# Mutations in a minibinder against a bacterial uracil-DNA glycosylase-like protein

The target was a bacterial uracil-DNA glycosylase-like domain-containing protein.

Target sequence: MFVTHLFEPVFNHESRVLILGTMPSPKSRELGFYYGHPRNRFWPVMADIFKEPYPETTQEKIAFCHRNHVAVWDVLKSCEISGADDNSIKNPVPNDMNEILSQAPIQAVFATGTKASTLYQKYCYPLTGIPIIKLPSTSPANCGTSYEKLREAYLAILNYL

Starting minibinder sequence: QSEELIQLIRIFAALVRNFFFVMRMAMAAMRRMRSSGSSSDRARRRRRRRRRRRRERNIRFYGERLAHLARRIAAIAREIREAMQQ

Predicted structure:
């Protein structure tokens, strides 16, 4: 199935950290925002490490990111994919990372999972020169990573703010 | 072939554009480091150490990106030259 990335990147001129997934899941696309699946642990973990209340609405999530100097996007602009299976990705077309990097003082780039990290290294790193730091996936499908392990890994974001 | 050459030129242009973006970001970062407030002697020593560490990180960070892009630009220019010679 051919999929196009329809979300705007979340950032402003004060963003210092960029967090990249591969492509929004079918549930996130249905619900209309990044990491939108009710069981995705991204927003709970982010709220936890920044010691803030869980952001409920899309506008609150955007404000949360701006206030904490975090940018959110994905590696791919388009691809062919079966459901949410990142291993089924064909014909990837990357986003142009300079849409953010030219406008914000990004000091670190993080991937949410292995596939985003691999695709960034192949298609984006040659043009950006910024190494990517891999974080565990927050997807509900990642059953093997406890909340405590996710939180511990995501604390690394605070080192670059 | 002309399609290959066009693709190489497109990559070259993107790298040059990115090089200038990084230069602009580096200059903006240097301007911000010159602006700082004042306070007590102990706070002044901590502020001076923090500023020096931040300056060193920025120089390394932007310097490594510029070096990376410069190497990529040189490599693509060589590929363009070779493609033109067939």
């Amino acid at each position: 199935m051919f999929v196009t990335h329809l979300f705007e990147p979340v950032f402003n001129h004060e963003s210092r950290v960029l967090i990249l997934g591969t492509m929004p899941s079918p549930k996130s696309r249905e619900l209309g925002f990044y990491y939108g699946h009710p069981r995705n642990r991204f927003w709970p973990v982010m709220a936890d490490i920044f010691k803030e209340p869980y952001p409920e609405t899309t506008q609150e999530k955007i404000a949360f990111c701006h206030r904490n100097h975090v940018a959110v996007w994905d590696v791919l602009k388009s691809c062919e994919i079966s459901g949410a299976d990142d291993n089924s990705i064909k014909n990837p077309v990357p986003n142009d990372m300079n849409e953010i990097l030219s406008q914000a003082p990004i000091q670190a780039v993080f991937a949410t999972g292995t596939k985003a990290s691999t695709l960034y290294q192949k298609y984006c790193y040659p043009l950006t020169g910024i190494p990517i730091i891999k974080l565990p996936s927050t997807s509900p499908a990642n059953c093997g990573t406890s909340y405590e392990k996710l939180r511990e890994a995501y604390l690394a974001i605070l080192n670059y703010l | 072939q002309s399609e290959e050459l066009i693709q190489l030129i497109r990559i070259f242009a993107a790298l040059v554009r990115n090089f200038f973006f990084v230069m602009r970001m580096a200059m903006a970062a240097m301007r911000r480091m010159r602006s700082s407030g004042s306070s007590s002697d102990r706070a002044r020593r901590r502020r001076r150490r923090r500023r020096r560490r931040r300056r060193e990180r920025n120089i390394r960070f932007y310097g490594e990106r510029l070096a990376h892009l410069a190497r990529r630009i040189a490599a693509i220019a060589r590929e363009i030259r070779e493609a033109m010679q067939q």

All structures and binding outcomes described here were computed, and none was measured.

## Met25Phe

Met25Phe appeared to improve predicted binding to the target. In the binder's first helix, Met25 had rested against the target's loop residues Ala104 and Pro105. Phenylalanine kept these contacts and extended them to Ser102 and Gln103, suggesting that a broad, rigid ring covered this helix-to-loop junction better than a flexible chain. Elsewhere, binder Tyr62 gained a hydrogen bond to target Gln107, while binder Arg17 lost its salt bridge with target Asp96. The variant became the parent sequence.

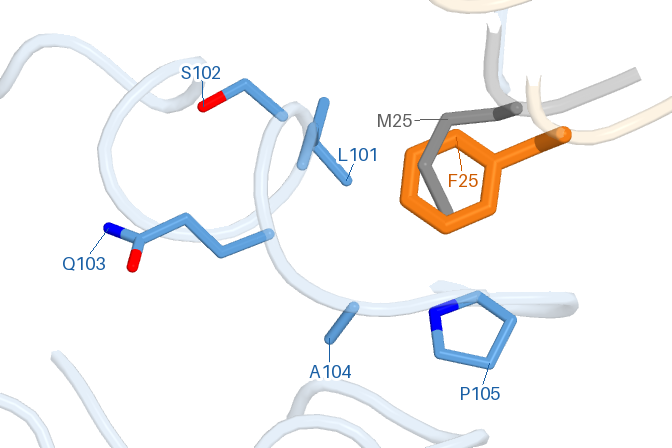
Met25Phe beside target Leu101 to Pro105, with the old side chain in gray, the new one in orange and target residues in blue. In every panel, a dashed line is a polar contact in that particular model; the description keeps to bonds found in a majority of the models.

## Phe61Arg

The predicted affinity conferred by Phe61Arg exceeded that of the parent sequence. Phe61, in the second helix, had lain against target Gln107 and Ile130, whereas arginine reached Tyr160, plausibly because its long chain and flat guanidinium group suit an aromatic partner. Binder Asn58 now met Gln107, and binder Arg65 moved its backbone hydrogen bond from target Thr128 to Ile106. The mutation was carried forward.

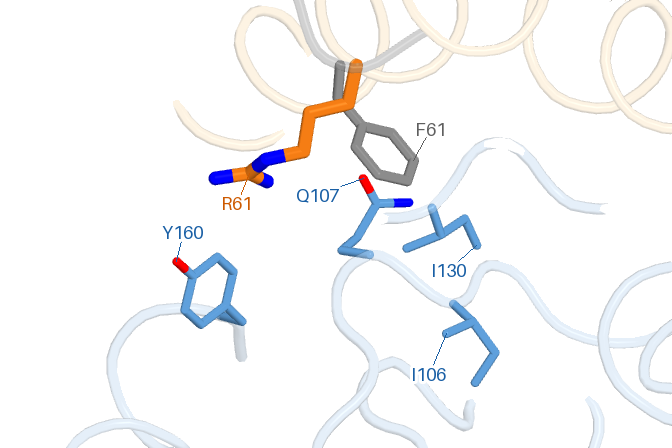
Phe61Arg with target Ile106, Gln107, Ile130 and Tyr160.

## Tyr62Thr

Modelling placed Tyr62Thr far below the parent sequence. Tyr62, in the second helix, had hydrogen-bonded to target Gln107, but threonine made no lasting contact, probably because its hydroxyl sits too near the backbone. The binder shifted, with Ala14 replacing Leu15 against target Leu127 and His68 losing its hold on target Tyr125.

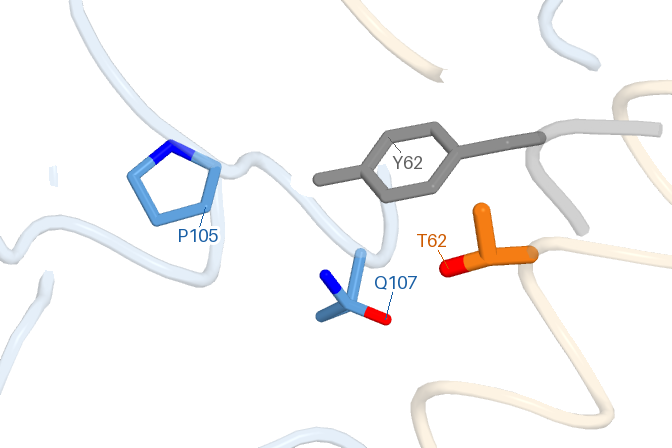
Tyr62Thr near target Pro105 and Gln107.

## Tyr62Asp

With Tyr62Asp in place, the binder was expected to bind much more weakly, and no reliable complex emerged. Aspartate can accept hydrogen bonds but, like threonine, is short. Both results suggested that the bond to target Gln107 needed tyrosine's reach, and perhaps its ring.

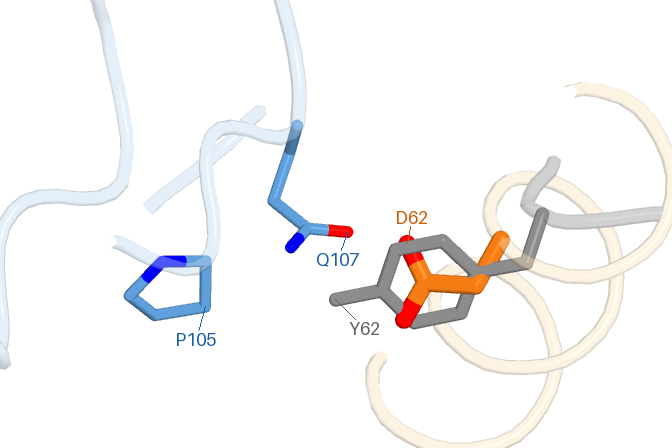
Tyr62Asp near target Pro105 and Gln107.

## Phe21Asn, Met23Gln, Asn58Ala and Ala67Arg

Together, Phe21Asn, Met23Gln, Asn58Ala and Ala67Arg appeared to have little effect on predicted binding. In the first helix, Phe21 had covered target Asn98, Leu101 and Ser102, of which asparagine retained only Ser102. Ala58 merely grazed target Gln107, and positions 23 and 67 stayed clear of the interface. Binder Ile11 and Ala14 replaced Leu15 against target Leu127, and binder Asn18 gained a hydrogen bond to the target's Thr128 backbone, possibly offsetting the losses. The parent sequence was retained.

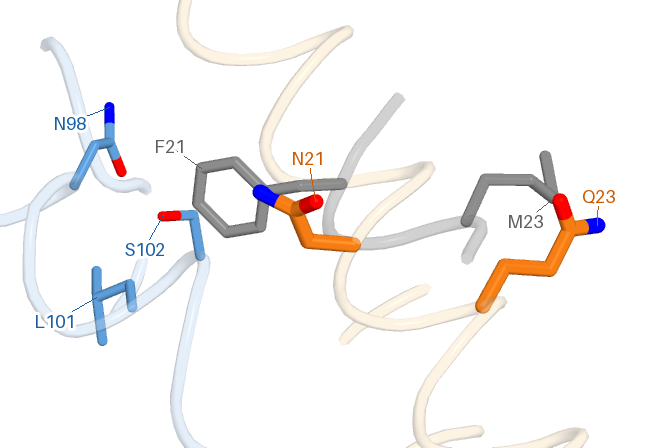
Phe21Asn and Met23Gln with target Asn98, Leu101 and Ser102.

## Asn18Asp, Phe21Trp, Phe25Trp and His68Phe

The predicted affinity conferred by Asn18Asp, Phe21Trp, Phe25Trp and His68Phe fell far short of that of the parent sequence, and the binder could not be placed with confidence. Binder Asn18 had hydrogen-bonded to target Asn98 and the Leu127 backbone, and His68, in the second helix, to the backbone of target Tyr125 and Pro126. Aspartate and phenylalanine lack those donor groups, and the tryptophans may have crowded the surface around target Ser102. No single mutation could be blamed.

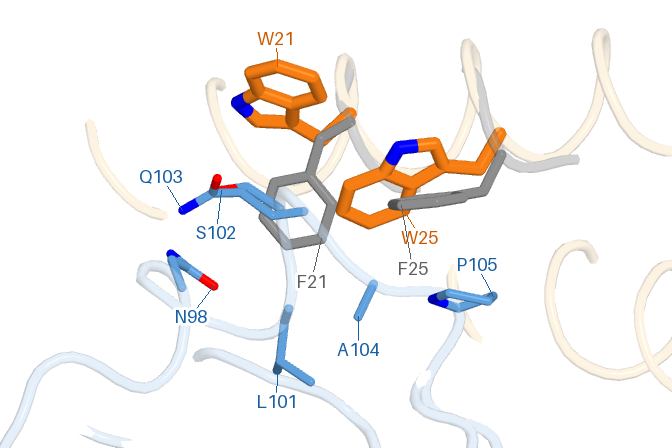
Phe25Trp and Phe21Trp laid onto the parent's pose, with target Asn98 and Leu101 to Pro105.

## Arg65Leu

Computed binding for Arg65Leu ranked far below that of the parent sequence, with no dependable pose. From the second helix, Arg65 had lain along target Ile130 and hydrogen-bonded to the Ile106 backbone. Leucine is shorter and wholly nonpolar, so the site seemed to need more than a hydrophobic partner for Ile130.

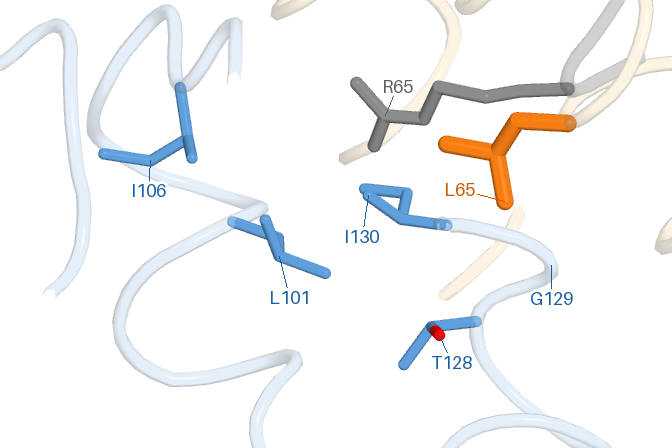
Arg65Leu with target Leu101, Ile106, Thr128, Gly129 and Ile130.

## Ile11Trp, Leu15Tyr, Arg24Ala and Arg65Lys

With Ile11Trp, Leu15Tyr, Arg24Ala and Arg65Lys in place, predicted binding was much poorer and the binding arrangement uncertain. Large rings replaced Ile11, which had brushed target Leu127, and Leu15, which had nestled against it. Alanine could not reproduce Arg24's hydrogen bond to the target's Ser102 backbone, and lysine kept Arg65's charge without its guanidinium group. Crowding and lost hydrogen bonds were both possible causes.

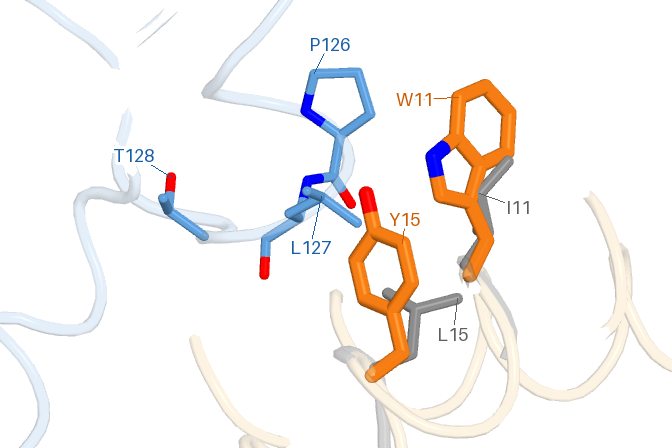
Leu15Tyr and Ile11Trp laid onto the parent's pose, with target Pro126, Leu127 and Thr128.

## Phe21Asn

Phe21Asn alone appeared to leave predicted binding about the same. Asparagine again kept target Ser102 while giving up Asn98 and Leu101. Binder Leu15, Phe25 and Arg65 lost some packing, but Ala14 met target Leu127, and binder Asn18 and Arg61 gained hydrogen bonds to the backbone of target Thr128 and Asn159, respectively. The ring at position 21 thus seemed dispensable, although the parent sequence was kept.

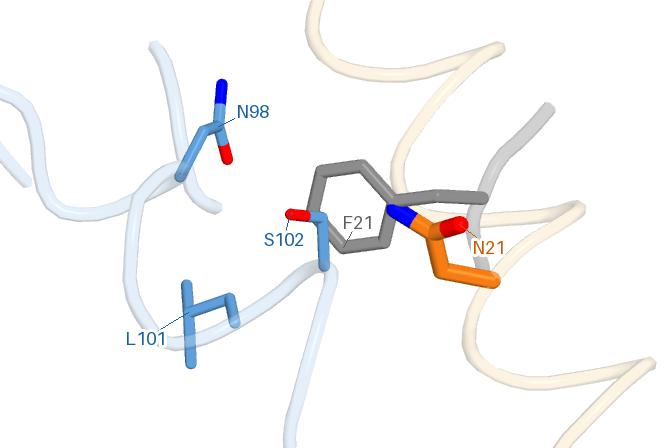
Phe21Asn with target Asn98, Leu101 and Ser102.

## Leu15Phe

The affinity predicted for Leu15Phe trailed that of the parent sequence by a wide margin. The ring retained leucine's contact with target Leu127 and added Pro126, yet binder Arg65 and His68 lost their hydrogen bonds to the backbone of target Ile106 and Tyr125, respectively. Extra bulk in the first helix may have disturbed the seating of the second.

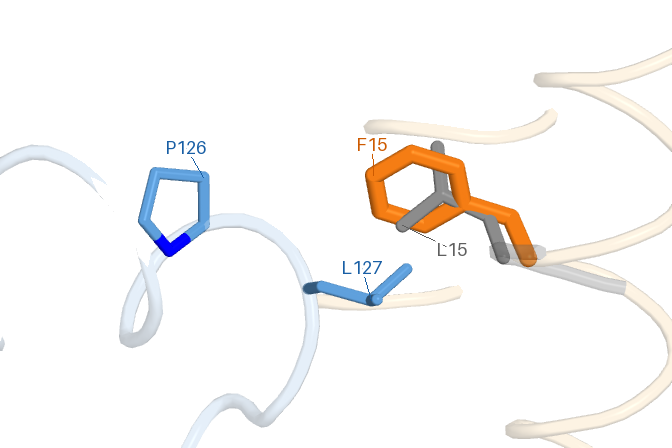
Leu15Phe with target Pro126 and Leu127.

## Asn58Tyr

Modelling put Asn58Tyr far beneath the parent sequence and yielded no trustworthy complex. Asn58, in the second helix, had rested on target Gln107. Since alanine had been tolerated here among other mutations, the bulk of tyrosine was a likelier cause than the loss of the amide.

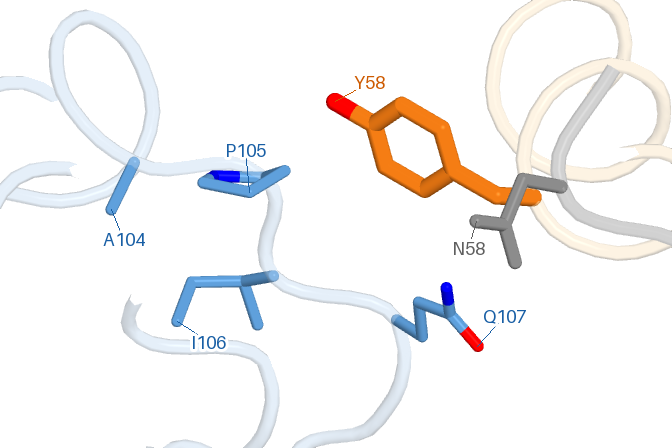
Asn58Tyr beside target Ala104, Pro105, Ile106 and Gln107.

## Leu15Val, Arg24Ser, Arg65Met and Arg72Val

With Leu15Val, Arg24Ser, Arg65Met and Arg72Val in place, the binder was expected to bind far less well. It moved on the target, with Val15 meeting Gly129 instead of Leu127, and Met65 lying against Gly129, Ile130 and Pro131. Binder arginines 24, 65 and 72 had hydrogen-bonded to the backbone of target Ser102, Ile106 and Pro126, respectively. None of the replacements did so, and binder Asn18 also lost its bond to Leu127. New packing apparently could not replace these polar anchors, though their separate contributions were unresolved.

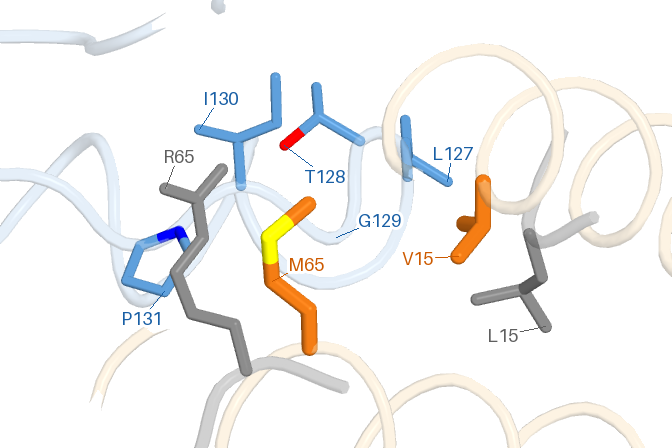
Arg65Met and Leu15Val with target Leu127 to Pro131, the old binder laid onto the new pose.

## Ile11Ser, Phe21Asn, Met30Gln and His68Phe

The combination of Ile11Ser, Phe21Asn, Met30Gln and His68Phe appeared to strengthen predicted binding. Phe68 gave up histidine's backbone hydrogen bonds but lay across target Tyr125, Pro126 and Gly129, a surface plausibly suited to a nonpolar ring. Asn21 stayed against target Ser102 and hydrogen-bonded to Asn98, a bond that binder Asn18 relinquished. Binder Arg65 lost its bond to target Ile106. Ser11, like isoleucine, only skimmed target Leu127, and position 30 remained out of contact. Phe21Asn alone had been neutral, but the gain could not be assigned to any one mutation. All four entered the parent sequence.

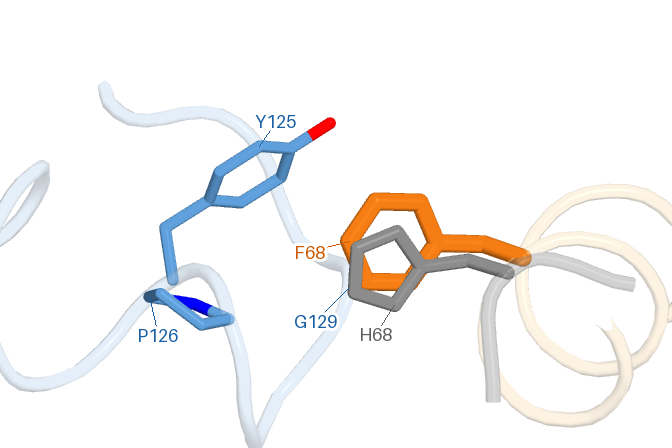
His68Phe with target Tyr125, Pro126 and Gly129.

## Ala74Arg

The predicted affinity conferred by Ala74Arg roughly equalled that of the parent sequence. Neither residue at this second-helix position engaged the target, so the added charge presumably had no partner. The mutation was not kept.

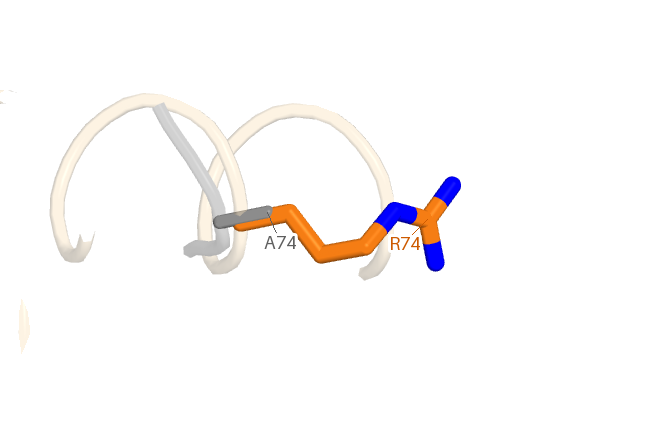
Ala74Arg, with no target residue near enough to be drawn.

## Asn18Lys, Arg65Tyr, Phe68Arg and Arg72Lys

Computed binding for Asn18Lys, Arg65Tyr, Phe68Arg and Arg72Lys ranked far below that of the parent sequence, and no credible pose was found. Lysines replaced the residues that had hydrogen-bonded to the target backbone at Leu127 and Pro126. Tyrosine replaced the flexible chain against target Ile130, and a charged group replaced the ring over Tyr125, Pro126 and Gly129. Any of these changes might have spoiled the fit along this stretch.

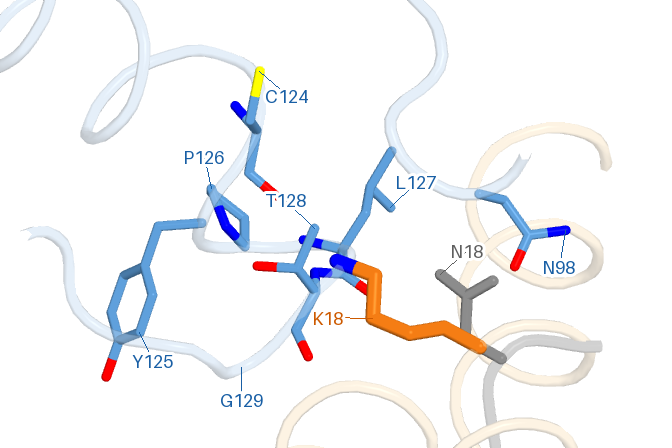
Asn18Lys laid onto the parent's pose, with target Asn98 and Cys124 to Gly129.

## Arg42Gly

With Arg42Gly in place, the binder was expected to bind about as well as before. Glycine can destabilize a helix, but this second-helix position had no persistent contact with the target before or after the change. The parent sequence stood.

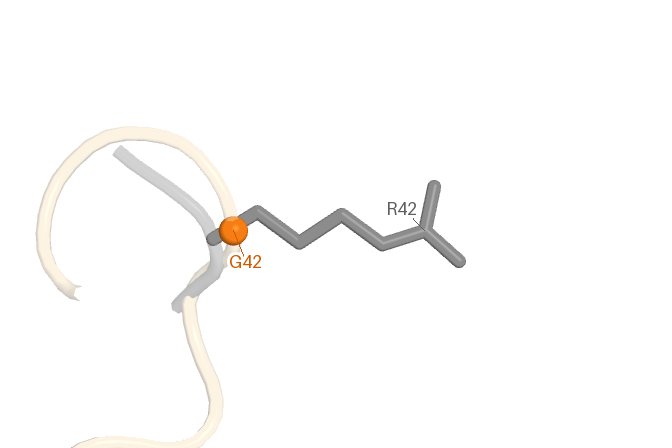
Arg42Gly, with no target residue close enough to be shown.

## Leu15Phe, Arg24Ser, Arg61Ser and Phe68Thr

Leu15Phe, Arg24Ser, Arg61Ser and Phe68Thr together appeared to impair predicted binding severely, leaving the pose undetermined. Short polar side chains replaced those that had reached the target's Ser102 backbone, Tyr160 and the surface around Pro126. Leu15Phe had already been harmful in an earlier parent, so the cost of these truncations could not be isolated.

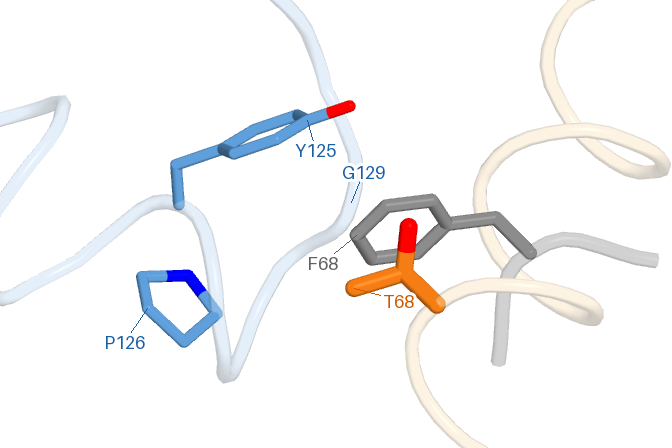
Phe68Thr with target Tyr125, Pro126 and Gly129.

## Ser2Leu

The predicted affinity conferred by Ser2Leu lay far below that of the parent sequence, and no convincing complex formed. Ser2, at the start of the first helix, had made no stable contact with the target. Serine often caps helices, but the contacts did not explain this result.

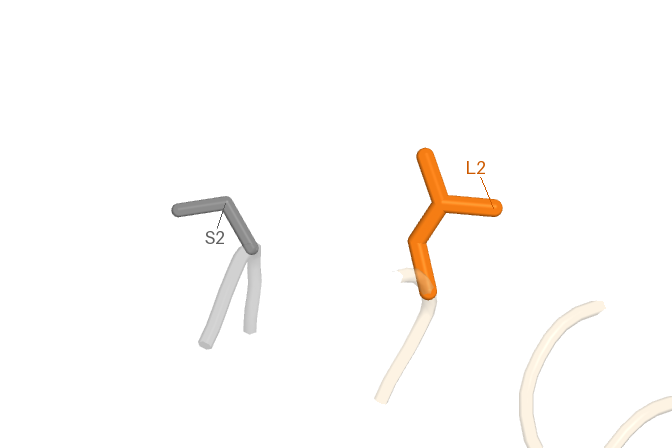
Ser2Leu laid onto the parent's pose, with no target residue near enough to be drawn.

## The resulting design and the target's preferences

The best design carried Ile11Ser, Phe21Asn, Met25Phe, Met30Gln, Phe61Arg and His68Phe. It was predicted to bind far better than the starting design, with a confidently modelled interface.

Final sequence: QSEELIQLIRSFAALVRNFFNVMRFAMAAQRRMRSSGSSSDRARRRRRRRRRRRRERNIRRYGERLAFLARRIAAIAREIREAMQQ

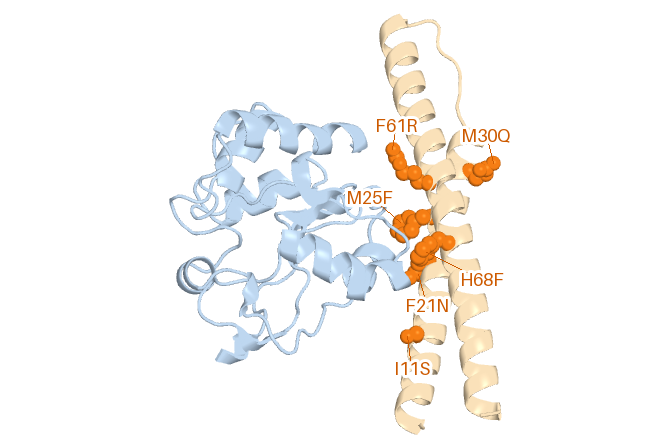
The whole final complex, with the target in pale blue, the binder in pale orange and side chains that differ from the start as orange spheres.

On the binder's first helix, the predictions favored leucine at position 15 against target Leu127 and phenylalanine at 25 across target Ser102 to Pro105. Position 21 accepted phenylalanine or asparagine, the latter able to hydrogen-bond to target Asn98. Binder Asn18 and Arg24 supplied hydrogen bonds to the target backbone, although neither was tested alone.

On the second helix, the predictions favored a small side chain at 58 and tyrosine at 62, both beside target Gln107, with arginine at 61 against target Tyr160. They also favored arginine at 65 along target Ile130, even though its hydrogen bond did not persist. Position 68 suited a ring over target Tyr125, Pro126 and Gly129, with binder Arg72 bonding to the Pro126 backbone, though both were changed only in combinations.

The predictions argued against large rings at binder positions 15 and 58, short side chains at 62, and replacing Arg65. Changes away from the interface were tolerated at 42 and 74, but Ser2 was best left alone.